# Side-chain edits in a minibinder against an HD domain-containing protein

This site on an HD domain-containing protein from Chloroflexota sets nonpolar helix faces and tryptophans beside charged, mostly basic side chains. A binder has to cover greasy surface while giving any polar group it buries a partner to replace water.

Target sequence: MSARYRLQQGLRALGAWLRPVEDAEAAQYLTPDLFALYCQMRRSERQHSLRVLRGVLQAGYTHPDVLVAALLHDVGKIRTRFWLWEKVLVVLVKAFFPALYWRWGSGLAQSWRRPFAVSVQHPAWGAEMVAAAGGPPLAVELIRRHQEALIAPPQTETDRLLCALQIVDNQN

Starting minibinder, 66 residues: SAKEELLARVDQVLHDFFKEGIFQDFLDDLKNPDLASPEERRIFFKGIVFFFLLISSNYQFAQKLD

All structures and binding changes here are computed predictions, not laboratory observations. Each variant makes one edit to the parent, meaning the best design so far, and is compared with it.

## H to Y at position 15

The model predicts essentially unaltered binding for H to Y at position 15. In binder helix 1, the histidine hydrogen-bonds to both backbone and side chain of target N170. Tyrosine keeps the backbone bond and rests against target Y5 and N170, apparently an even trade. The parent stays.

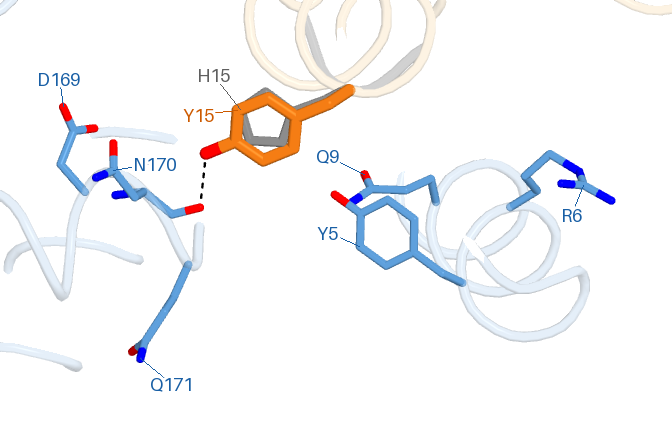
H to Y at position 15 near target Y5 and N170, with the old side chain gray, the new one orange and target residues blue. Here and below, any dashes link polar atoms that lie close in one sampled model; only those that persist from model to model count as bonds in the text.

## I to Q at position 22

Introduced into the binder, I to Q at position 22 gives a far lower predicted affinity and is dropped. The isoleucine, in helix 2, lies against target K87 and V88. With glutamine the complex cannot be modelled reliably, perhaps because an amide suits valine and lysine's hydrocarbon stem poorly.

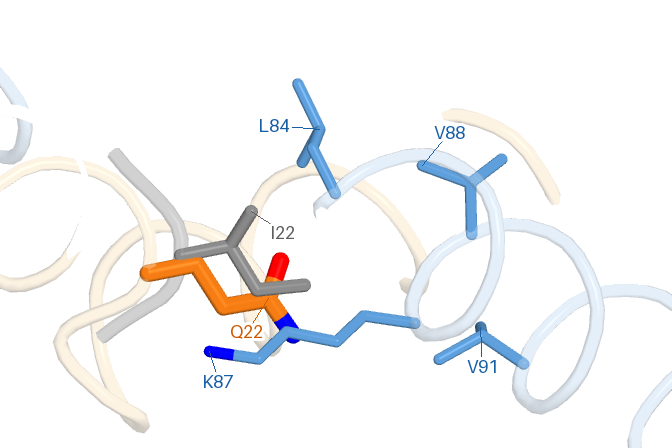
I to Q at position 22, with target L84, K87, V88 and V91.

## L to A at position 27

For predicted binding, L to A at position 27 is neutral. This helix 2 leucine touches target W17 and hydrogen-bonds to it through the binder backbone. Alanine loses the bond but keeps the contact, suggesting that bulk is dispensable here. The parent keeps leucine.

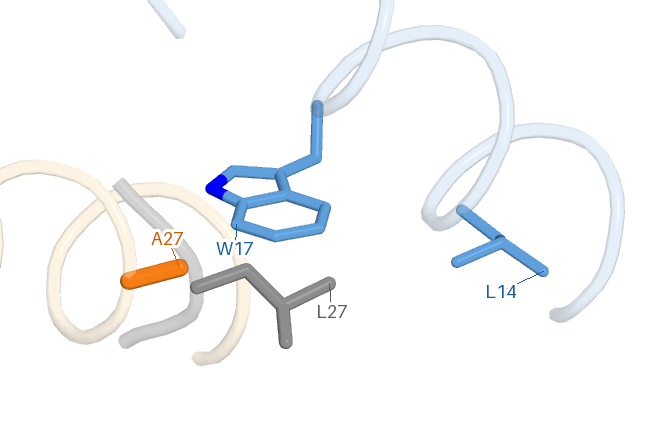
L to A at position 27, with target L14 and W17.

## E to D at position 40

Modelled binding is about the same with E to D at position 40. Glutamate in helix 3 reaches target W83, while aspartate, one carbon shorter, makes no lasting contact. That interaction seems to contribute little, and the parent stands.

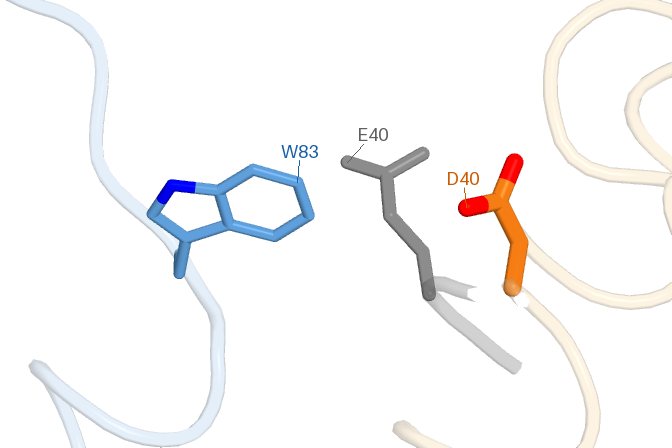
E to D at position 40, beside target W83.

## Q to P at position 24

With Q to P at position 24, predicted affinity is conserved. The helix 2 glutamine touches target S44 and hydrogen-bonds to target Q47, whereas proline meets target W17. Binder D28 loses its salt bridge to target R43, but binder F51 and L54 reach target L92, possibly compensating. The edit is not kept.

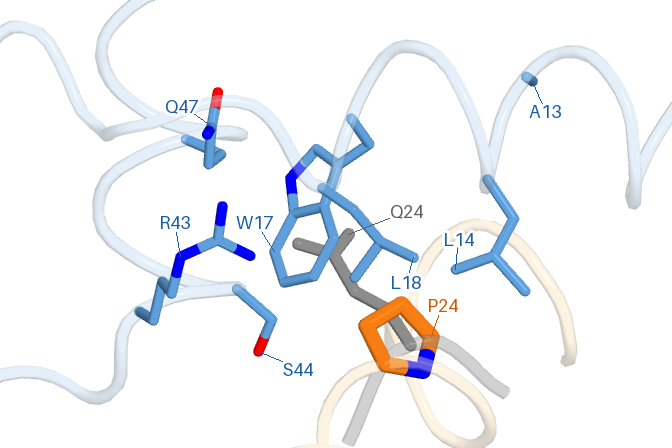
Q to P at position 24, with target W17, R43, S44 and Q47.

## L to F at position 54

For computed binding, L to F at position 54 is beneficial. Leucine in helix 3 has no consistent target partner, but phenylalanine settles against target L92 and F96. The larger ring probably spans a gap and shields nonpolar surface from water. This variant becomes the parent.

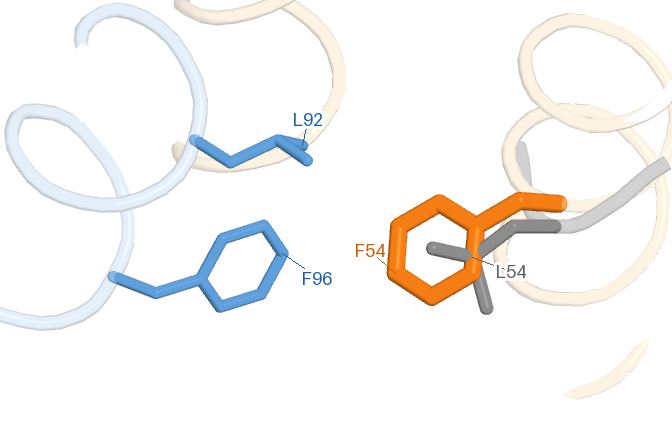
L to F at position 54, with target L92 and F96.

## I to E at position 22

The model predicts severely impaired binding for I to E at position 22. Isoleucine fits against target K87 and V88, while glutamate leaves the binder's placement uncertain. A nearby lysine might seem to invite an acid, but, as with glutamine, stripping water from a polar group probably costs too much. Isoleucine stays.

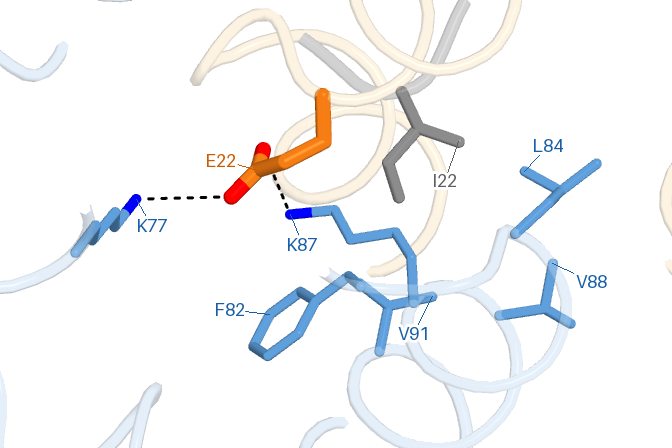
I to E at position 22, with target K77, K87 and V88.

## F to R at position 26

Introduced into helix 2, F to R at position 26 greatly compromises predicted affinity and is discarded. Phenylalanine only grazes target L84, and arginine yields no dependable bound structure, so contacts explain little. The ring may support the binder's own fold, or a positive charge may be unwelcome near this basic surface.

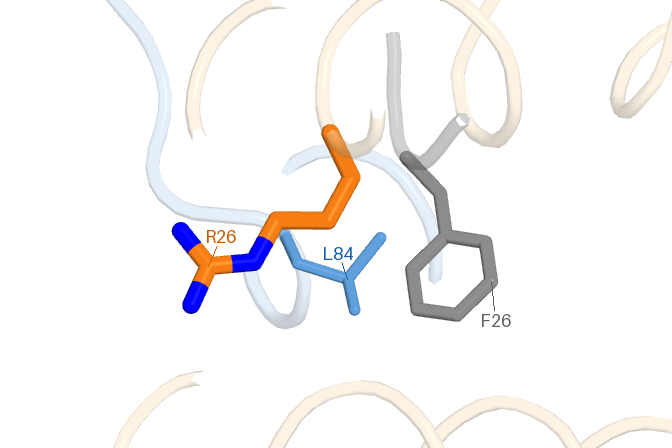
F to R at position 26, beside target L84.

## F to L at position 23

For predicted binding, F to L at position 23 is beneficial. The helix 2 phenylalanine merely brushes target A13 and L14, whereas leucine packs against that L14. Binder Q24 leaves target S44 and Q47 for W17, binder L27 loses its backbone bond, and binder F26 and F44 gain contact with target L84 and W85, respectively. A smaller side chain may let the helices seat better. The edit joins F54 in the parent.

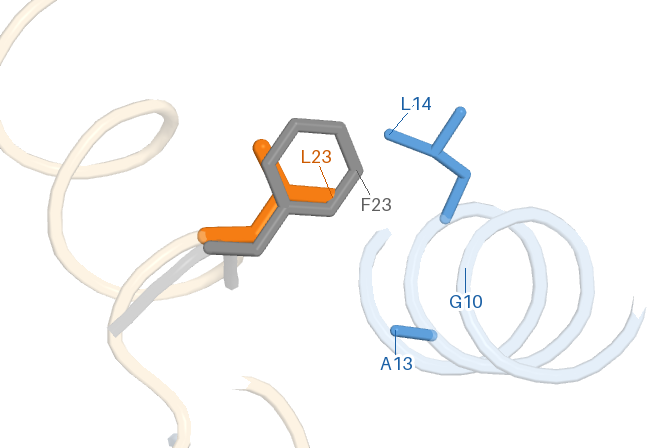
F to L at position 23, with target G10, A13 and L14.

## L to R at position 27

Modelled binding is impaired by L to R at position 27. Arginine keeps leucine's contact with target W17 and bonds to its backbone, but brings positive charge close to target R43. Binder D28 also loses its salt bridge to that arginine and its hydrogen bond to the tryptophan. Since alanine is tolerated, charge is a likelier cause than losing leucine. The parent stays.

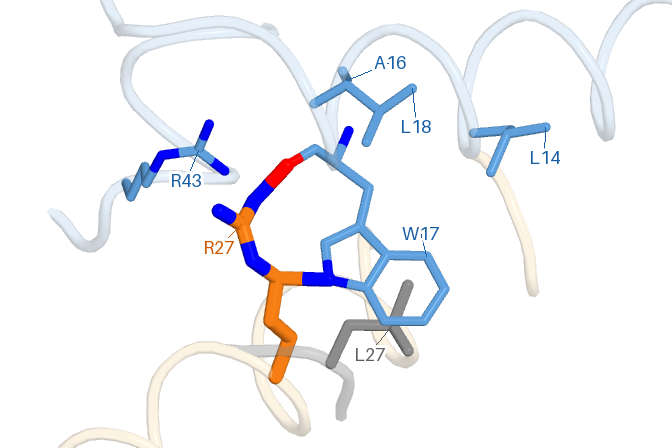
L to R at position 27, with target W17 and R43.

## G to D at position 21

Placed in the loop before helix 2, G to D at position 21 lowers predicted affinity. Aspartate contacts target S44, which glycine hardly reaches. Binder Q24 regains target S44 and Q47, but binder K19 and I22 lose target H48 and L84, respectively. Glycine may allow a turn that aspartate strains, and it is retained.

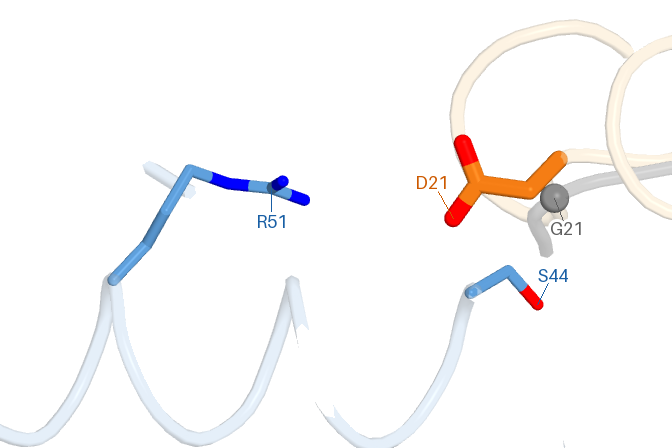
G to D at position 21, with target S44 and R51.

## D to N at position 25

For computed binding, D to N at position 25 is strongly detrimental. This helix 2 aspartate forms salt bridges with target R42 and K87 and a hydrogen bond with target S44. Asparagine hydrogen-bonds to target R42 and S44, but the bridges vanish. Because the shapes are so similar, charge is probably what matters. The edit is dropped.

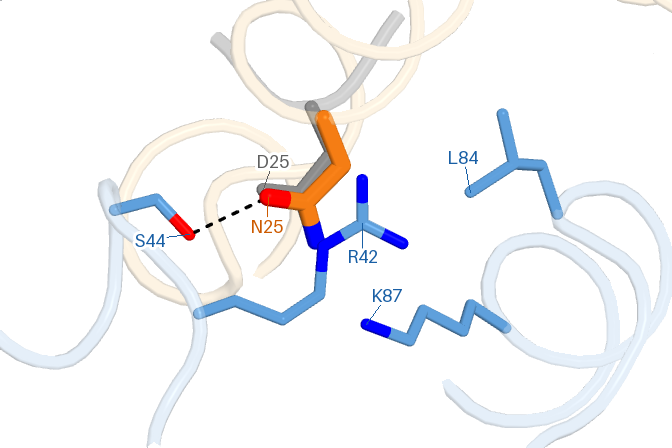
D to N at position 25, with target R42, S44 and K87.

## F to V at position 17

The model predicts weaker binding for F to V at position 17. The helix 1 phenylalanine skims target V88 and V91, and valine skims only the latter. Binder V13 and Q24 lose contact with target A95 and A13, respectively, hinting that the ring braces the interface indirectly. The parent is unchanged.

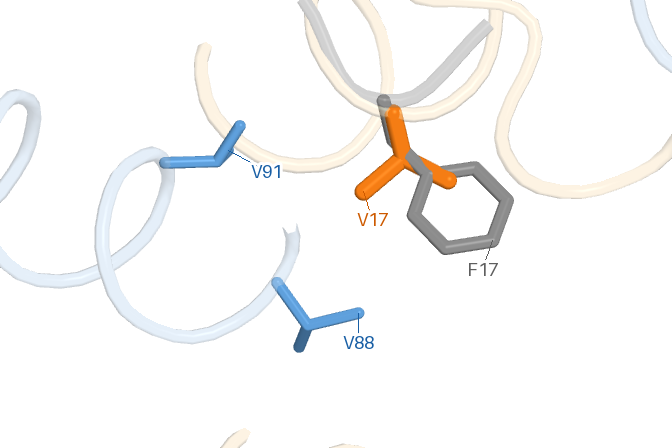
F to V at position 17, with target V88 and V91.

## F to W at position 44

Introduced into helix 3, F to W at position 44 conserves predicted affinity. Phenylalanine touches target L84, W85 and V88, while tryptophan holds only the leucine. The contacts do not explain why this loss is tolerated. Phenylalanine stays.

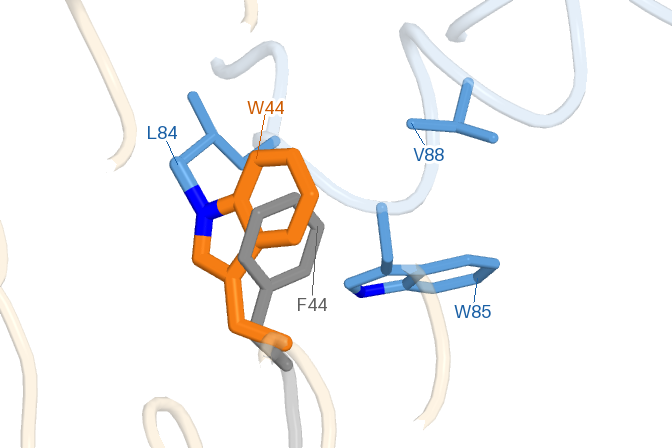
F to W at position 44, with target L84, W85 and V88.

## V to A at position 13

For predicted binding, V to A at position 13 is strongly beneficial. Valine in helix 1 presses on target V91, L92, A95 and F96, a patch alanine scarcely touches. Binder V10 now reaches target F96, binder Q12 meets target A95, and the backbone of binder H15 bonds to target Q9, although binder I22 and F26 lose target L84. Valine may act as a wedge whose removal lets the helix settle. The edit is carried forward with L23 and F54.

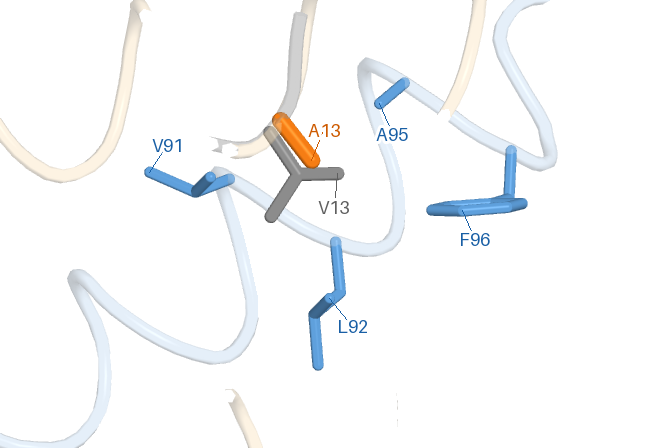
V to A at position 13, with target V91, L92, A95 and F96.

## I to W at position 43

Computed binding is essentially unaltered by I to W at position 43. Isoleucine in helix 3 already touches target W85, and tryptophan adds target W83. The extra contact brings no evident benefit, so the parent stands.

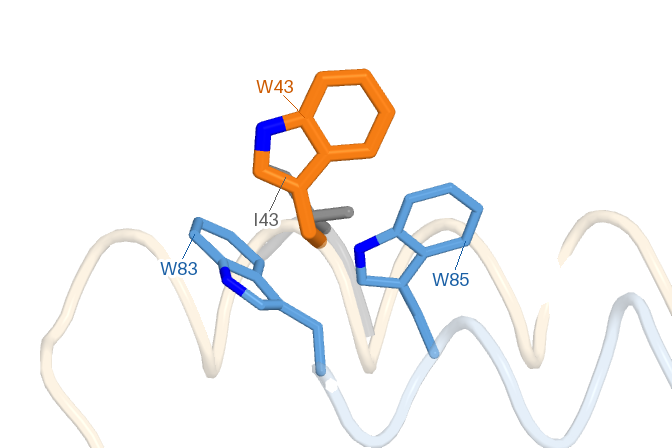
I to W at position 43, with target W83 and W85.

## F to D at position 17

With F to D at position 17, predicted affinity is compromised. Both residues only graze target V91, but binder H15 loses its bond to target Q9, and binder F18 leaves target G10. Like the valine result, this suggests that the ring supports its neighbours. The edit is discarded.

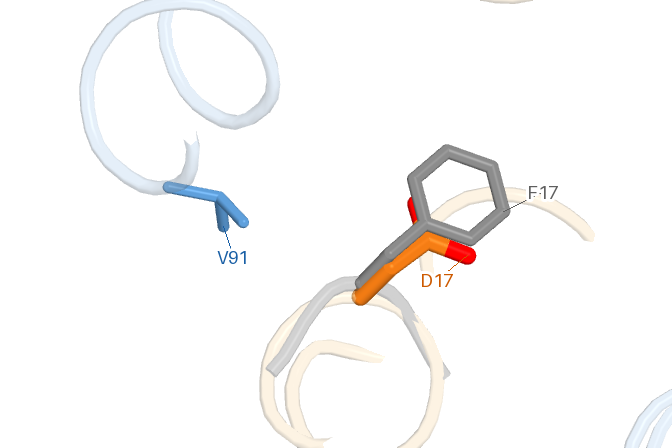
F to D at position 17, beside target V91.

## D to E at position 11

For modelled binding, D to E at position 11 is neutral. Either acid in helix 1 touches target M1 and forms a salt bridge with target R6, so the extra length seems easily accommodated. The parent keeps aspartate.

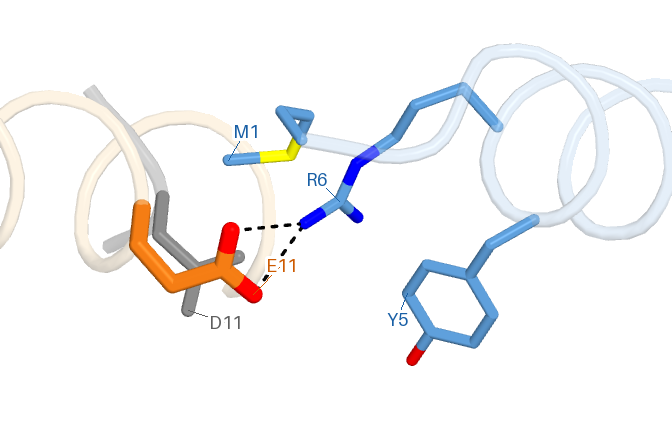
D to E at position 11, with target M1, Y5 and R6.

## What this target wants from a binder

The best design combines L to F at position 54, F to L at position 23 and V to A at position 13, and is predicted to bind far better than the start.

Final sequence: SAKEELLARVDQALHDFFKEGILQDFLDDLKNPDLASPEERRIFFKGIVFFFLFISSNYQFAQKLD

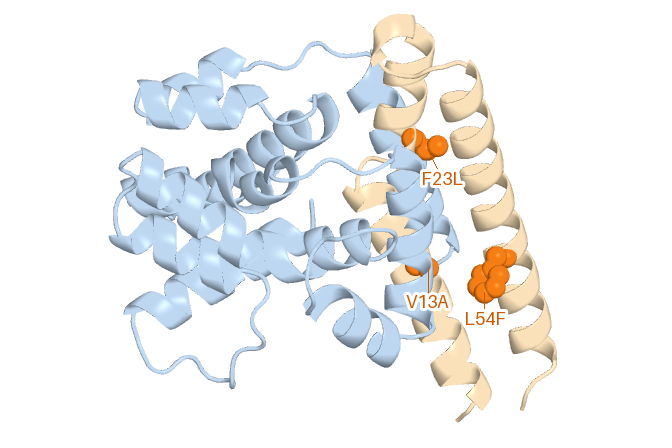
The final complex, with the target pale blue, the binder pale orange and binder A13, L23 and F54 as orange spheres.

The predictions favor nonpolar cover for target V88, L92 and F96, supplied by binder I22 and aromatic rings at positions 51 and 54. They also favor a negative charge at binder position 25, between target R42 and K87, while binder D11, E20, D28 and D29 pair with basic residues across the site.

Fit appears to matter more than bulk: the binder does best with alanine at 13, glycine at 21 and leucine at 23. Its phenylalanines at 17 and 26 are worth keeping despite little direct contact. The predictions argue against polar residues at binder position 22, a neutral amide at 25, and arginine at 26 or 27.